Biochemist: The target is a bacterial acylphosphatase: MAKRLRLHGRVQGVFCRAYCSQYARLLKIHGAASNLADGTVQVFLNIDDPEMIRRYVSYLINNPKDFTFYGRIESVEEDDYSGSITGDYQF

The starting binder is a nanobody, numbered sequentially along its chain: DVQLVESGGGLVQPGGSLRLSCAASESISSDWFLAWYRQGPGEQRELVAVINGRDNTDYADSVKGRFTISRDNAKNMVYLLMSNLRPEDTAVYYCNRLDAEPWGQGTQVTVSS

The two are predicted to dock like this:
Amino acid sequence: MAKRLRLHGRVQGVFCRAYCSQYARLLKIHGAASNLADGTVQVFLNIDDPEMIRRYVSYLINNPKDFTFYGRIESVEEDDYSGSITGDYQF
Amino acid sequence: DVQLVESGGGLVQPGGSLRLSCAASESISSDWFLAWYRQGPGEQRELVAVINGRDNTDYADSVKGRFTISRDNAKNMVYLLMSNLRPEDTAVYYCNRLDAEPWGQGTQVTVSS
Repeated sequence: MAKRLRLHGRVQGVFCRAYCSQYARLLKIHGAASNLADGTVQVFLNIDDPEMIRRYVSYLINNPKDFTFYGRIESVEEDDYSGSITGDYQF
Repeated sequence: DVQLVESGGGLVQPGGSLRLSCAASESISSDWFLAWYRQGPGEQRELVAVINGRDNTDYADSVKGRFTISRDNAKNMVYLLMSNLRPEDTAVYYCNRLDAEPWGQGTQVTVSS
């Protein structure tokens, strides 16, 4: 079981996918990120650990390591996901 | 710490191309995020391109479609291929691991008619 996140806000053209990848690497999470046509960023996480998912989302919002990100995440949608992990930005 | 030394800058006409090189003092780890930054006169240093450990890339909108970052781990090199250069691309360009310090001296790119 994986998790699908959808990030809303100013998240395209601002290094958001690399930013997601940085925190995924920090937390040792594999997955993928994609820019969607509706202006959001989709992130698949290949983990089934609610506490790690919550920590990852908290890190993206709060940016405790001050990683480069020129945008702002205003909200995050979460859904369970049972398909293959795909995306143009793999981590 | 790893030293990253930039080279390949110069004076180029608008519409021209240039390839910047970055030599690492140690073997580049396959999980490193490598990046090019630039700093124009009186501006803050900004990220322009990044390549992650899986060779996925992302770019600032101002350079997307014109710049290409790549890496050659066997040669301990990072590259930035710049094409269709504009006067606003004039800057000192820096190579580093993403969000790392310290910084090298950079390489000057000047795009002038």

Where do they meet?

Structural biologist: The site spans the target's helical residues C16 to R25, loop residues F15, F67, T68 and Y70, and strand D88 to F91. All structures and binding outcomes here are computed, not measured.

Biochemist: The binder's D31, in CDR1, grazes the target's R25. What would you expect from D31W?

Structural biologist: Expect roughly unchanged binding. The tryptophan finds no stable partner, although the binder's W32 now rests against R25. The parent sequence stays.

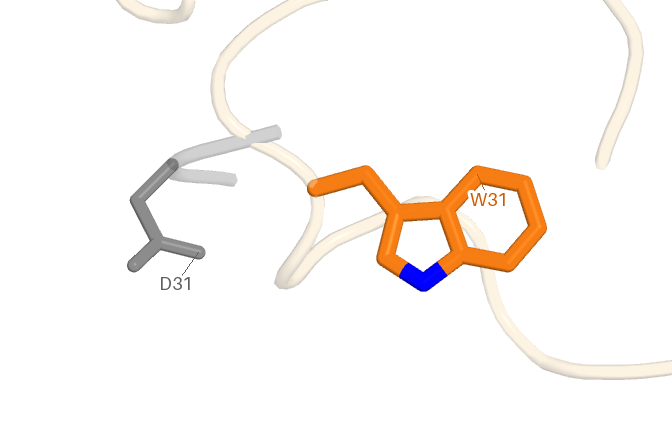
D31W with the old binder overlaid on the new pose, old side chain gray and new orange; target residues, blue in close-ups, are too distant to appear. Here and below, any dashes link polar atoms that lie close in one sampled model; a bond that most other predictions lack is treated as absent in the text.

Biochemist: In the parent sequence, W32 has no lasting contact, while CDR2's N56 lies against the target's Y89 and hydrogen-bonds to its Q90 backbone. Does W32D+N56S leave affinity intact?

Structural biologist: Predicted affinity actually rises, and both mutations carry forward. Serine keeps asparagine's contacts, D32 brushes the target's R25, and the binder's N52 gains a hydrogen bond to the target's S21. Aspartate may suit the nearby positive charge, but neither mutation can be credited alone.

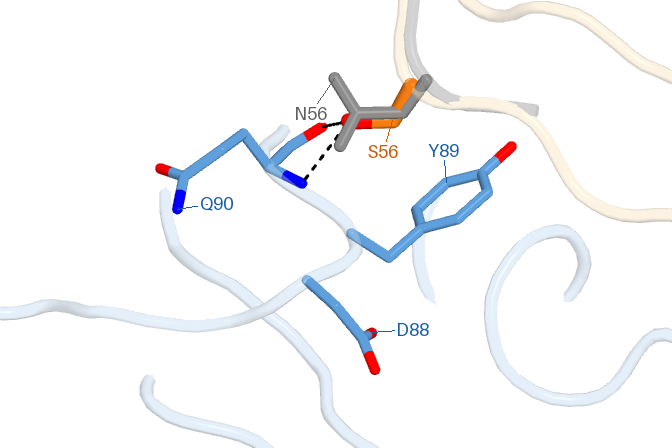
N56S beside the target's D88, Y89 and Q90.

Biochemist: CDR2's R54 rests on the target's Q90 and F91. How does R54M compare with the parent sequence?

Structural biologist: It is predicted to bind comparably and isn't kept. Methionine covers the same residues, suggesting that the charge is dispensable.

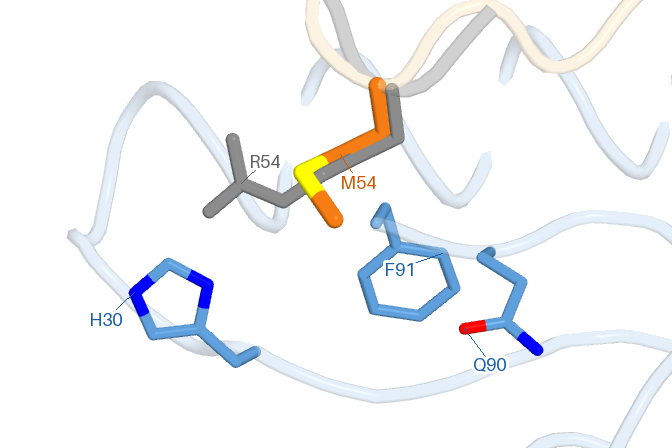
R54M with the target's H30, Q90 and F91.

Biochemist: The binder's D31 backbone now hydrogen-bonds to the target's R25, and CDR2's D58 touches the target's F15 and forms a salt bridge with its R17. What should I expect from D31E+D58N?

Structural biologist: Expect much weaker binding, with no reliable pose. Losing the charge that pairs with R17 is a plausible cause, though this variant can't separate the mutations.

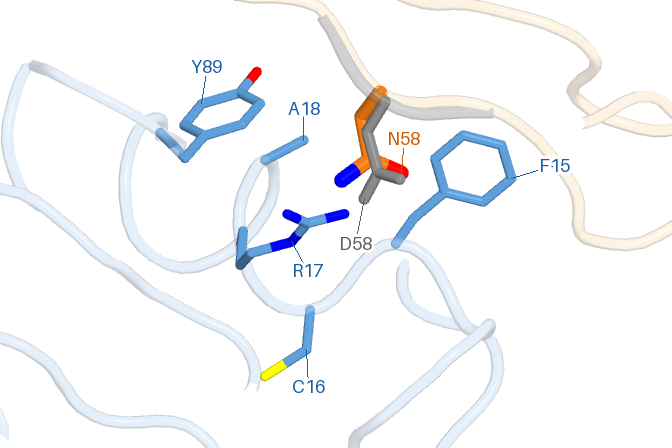
D58N overlaid on the earlier pose, near the target's F15, C16, R17, A18 and Y89.

Biochemist: The binder's S56 contacts the target's Y89 and Q90 backbone, while its Y59 skims the target's F15. Does affinity survive S56Y+Y59F?

Structural biologist: Yes, it is predicted to hold, and the parent sequence stays. Y56 spreads across the target's D88, Y89 and Q90, hydrogen-bonding to Q90, while F59 remains peripheral. The broader contact brings no evident gain.

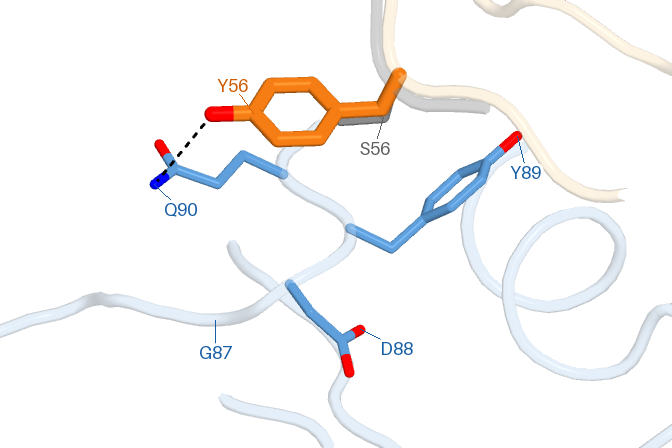
S56Y along the target's G87, D88, Y89 and Q90.

Biochemist: The binder's N52 lies on the target's Y89 and hydrogen-bonds to its S21 and Q90 backbone. Nearby D55 has no regular partner. How does N52S+D55G compare?

Structural biologist: It binds worse in the prediction. S52 keeps Y89 but loses those hydrogen bonds, and G55 makes no stable contact. The binder's S56 switches from the target's Q90 backbone to D88's, its R54 leaves F91, and its F33 trades Q22 for Y89. Serine may be too short to link helix and strand, or glycine may loosen the loop.

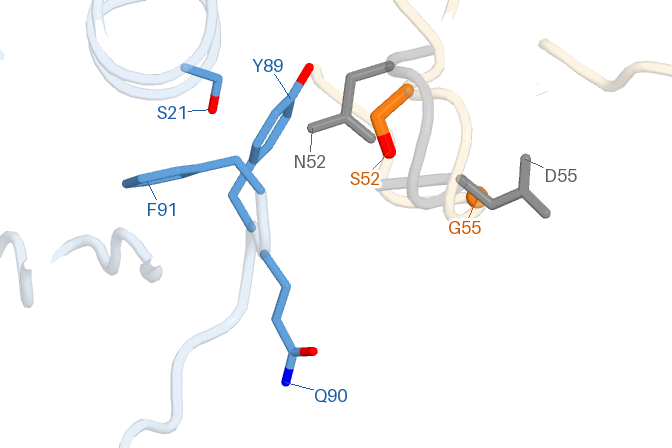
N52S+D55G with the target's S21, Y89, Q90 and F91.

Biochemist: Back to the binder's D58, against the target's F15 and R17. What would you expect from D58E?

Structural biologist: Expect stronger binding, probably, so this becomes the parent sequence. Glutamate keeps the salt bridge, packs against the target's F15, R17 and Y89, and hydrogen-bonds to its backbone from F15 through A18. The extra methylene likely brings the carboxylate to the start of the helix, where free backbone NH groups welcome negative charge.

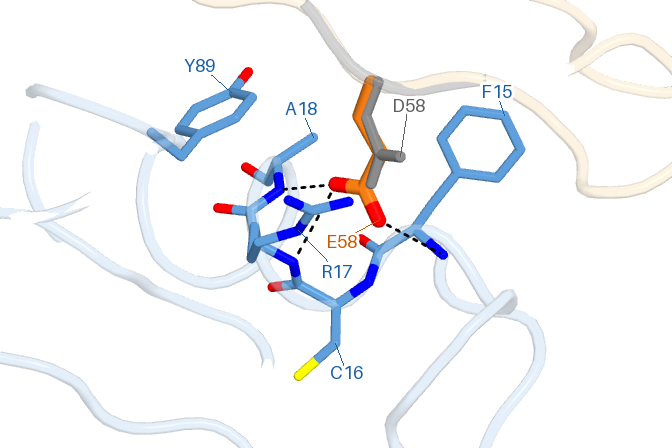
D58E with the target's F15, C16, R17, A18 and Y89.

Biochemist: CDR2's T57 only brushes the target's Y89. Does T57P preserve affinity?

Structural biologist: Yes, predicted affinity is about the same, and the mutation isn't kept. Proline stays marginal, although the binder's S56 gains a backbone hydrogen bond to Y89.

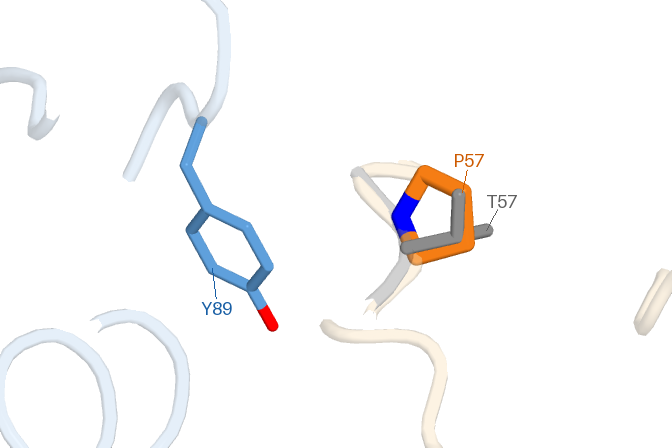
T57P near the target's Y89.

Biochemist: CDR1's F33 sits against the target's S21, Q22 and R25. How does F33I compare with the parent sequence?

Structural biologist: It is predicted to bind better and carries forward. Isoleucine keeps S21 and Q22 but releases R25. The binder's D31 and N52 lose their hydrogen bonds to R25 and S21, while CDR3's L98 gains a backbone hydrogen bond to Q22. A smaller hydrophobic side chain may let the helix settle more comfortably.

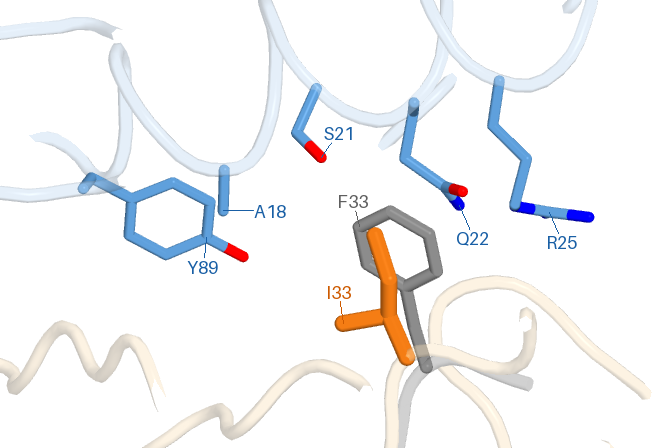
F33I facing the target's A18, S21, Q22, R25 and Y89.

Biochemist: The binder's D31 again just grazes the target's R25. What do you expect from D31N?

Structural biologist: Expect little change in binding, so the parent sequence stays. Asparagine is equally peripheral, and the charge seems to matter little.

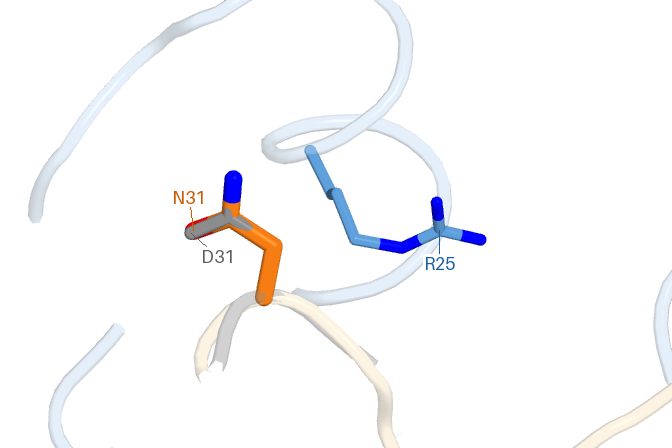
D31N near the target's R25.

Biochemist: The binder's Y59 has only a glancing contact with the target's F15. Does Y59I leave affinity intact?

Structural biologist: Yes, in the prediction, with no gain to keep. Isoleucine also skims F15, so an aromatic ring appears unnecessary.

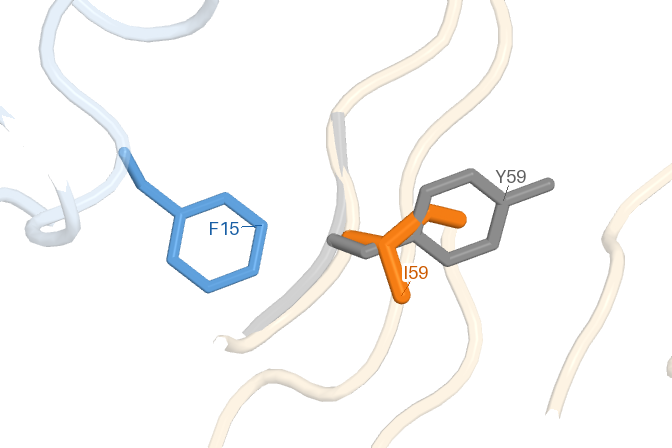
Y59I near the target's F15.

Biochemist: The binder's T57 still brushes the target's Y89. How does T57P compare now that the parent sequence carries I33?

Structural biologist: This time it is predicted to bind worse. Proline's contact is just as faint, so the contacts don't explain the difference. Its backbone restraint may be tolerated only in some backgrounds.

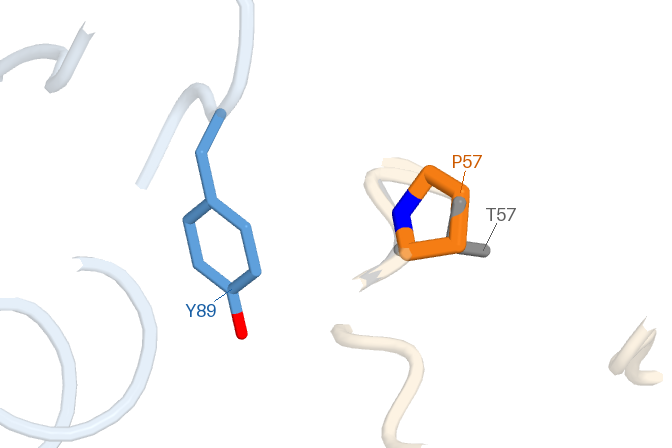
T57P beside the target's Y89.

Biochemist: The binder's R54 lies on the target's Q90 and F91, now hydrogen-bonding to the F91 backbone. What would you expect from R54N?

Structural biologist: Expect similar binding, and no new parent sequence. Asparagine reaches only Q90, suggesting that the F91 contact adds little.

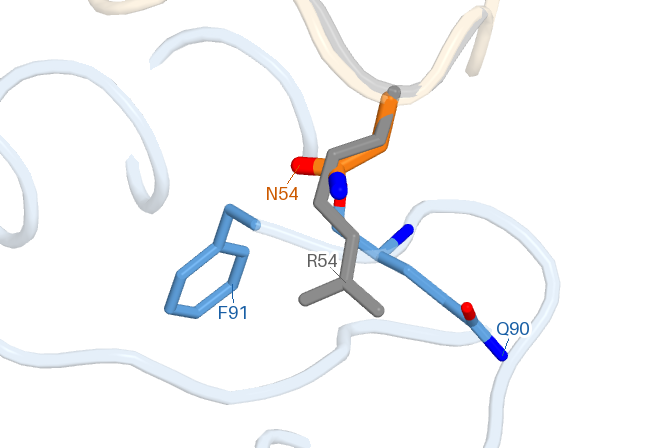
R54N with the target's Q90 and F91.

Biochemist: Does T57R, at that light contact with the target's Y89, maintain affinity?

Structural biologist: Yes, computed affinity holds, and threonine stays. Arginine hardly meets Y89 either and probably points into solvent.

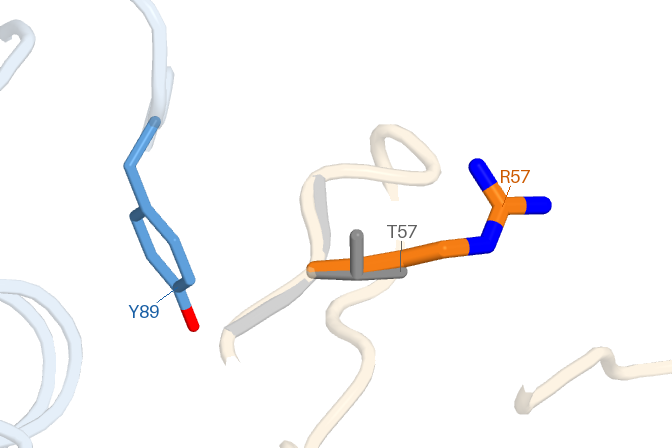
T57R near the target's Y89.

Biochemist: The binder's I33 rests against the target's S21 and Q22. How does I33R compare?

Structural biologist: It is predicted to bind far worse, and no trustworthy pose emerges. A long, charged side chain probably fits poorly against this helix, especially near the target's positive R25.

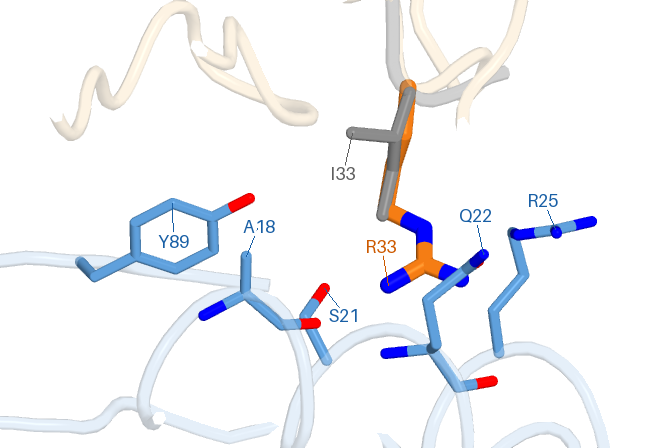
I33R overlaid on the earlier pose, with the target's A18, S21, Q22, R25 and Y89.

Biochemist: The binder's S56 touches the target's Y89 and hydrogen-bonds to its Q90 backbone. What should I expect from S56R?

Structural biologist: Expect much weaker binding. Arginine lies against Y89 and Q90 without the hydrogen bond. Tyrosine was tolerated in an earlier variant, so size alone is an unlikely cause; the charge or the missing bond may be responsible.

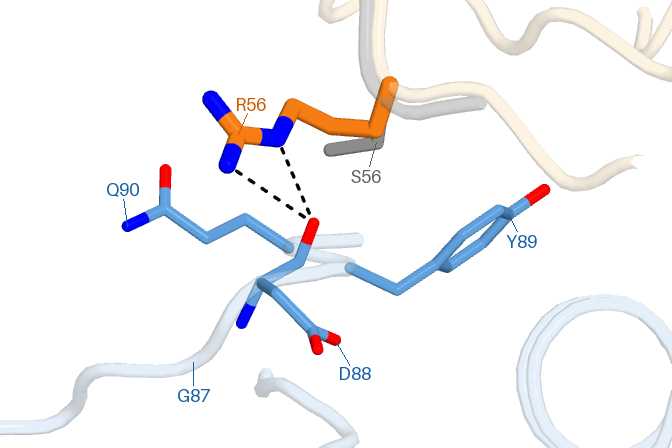
S56R along the target's G87, D88, Y89 and Q90.

Biochemist: Which design comes out best overall?

Structural biologist: W32D+F33I+N56S+D58E, which has a confidently modelled interface and is predicted to bind far better than the start: DVQLVESGGGLVQPGGSLRLSCAASESISSDDILAWYRQGPGEQRELVAVINGRDSTEYADSVKGRFTISRDNAKNMVYLLMSNLRPEDTAVYYCNRLDAEPWGQGTQVTVSS

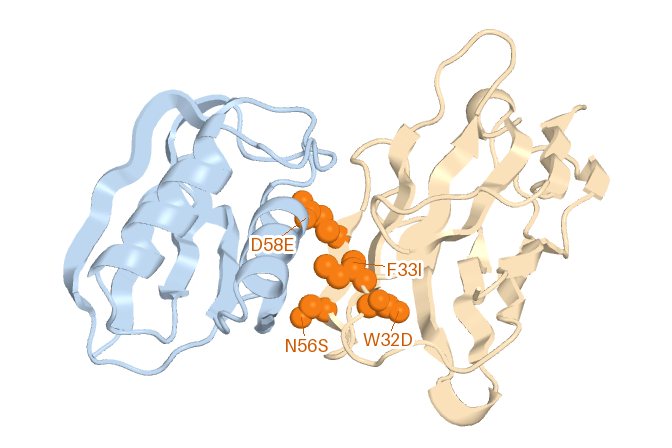
The final complex, with the target pale blue, the binder pale orange and side chains that differ from the start as orange spheres.

Biochemist: So what does this target want from a binder?

Structural biologist: The predictions favor glutamate at binder position 58, reaching the target's R17 and helix backbone, and a compact hydrophobic residue at 33, against its S21 and Q22. Along the target's Y89 and Q90, they favor uncharged hydrogen-bonding residues such as the binder's N52 and S56, the latter adopted together with D32.

The binder's L47, V50 and A60 cover the target's F15, with L47 also reaching T68 and Y70. In CDR3, L98 meets the target's Q22, and D99 hydrogen-bonds to Q22 and T68. None of these is varied, so their roles rest on modelled contacts alone.

Binder positions 31, 54 and 59 appear permissive. The predictions argue against arginine at 33 or 56, proline at 57 in the final background, and the pairs D31E+D58N and N52S+D55G.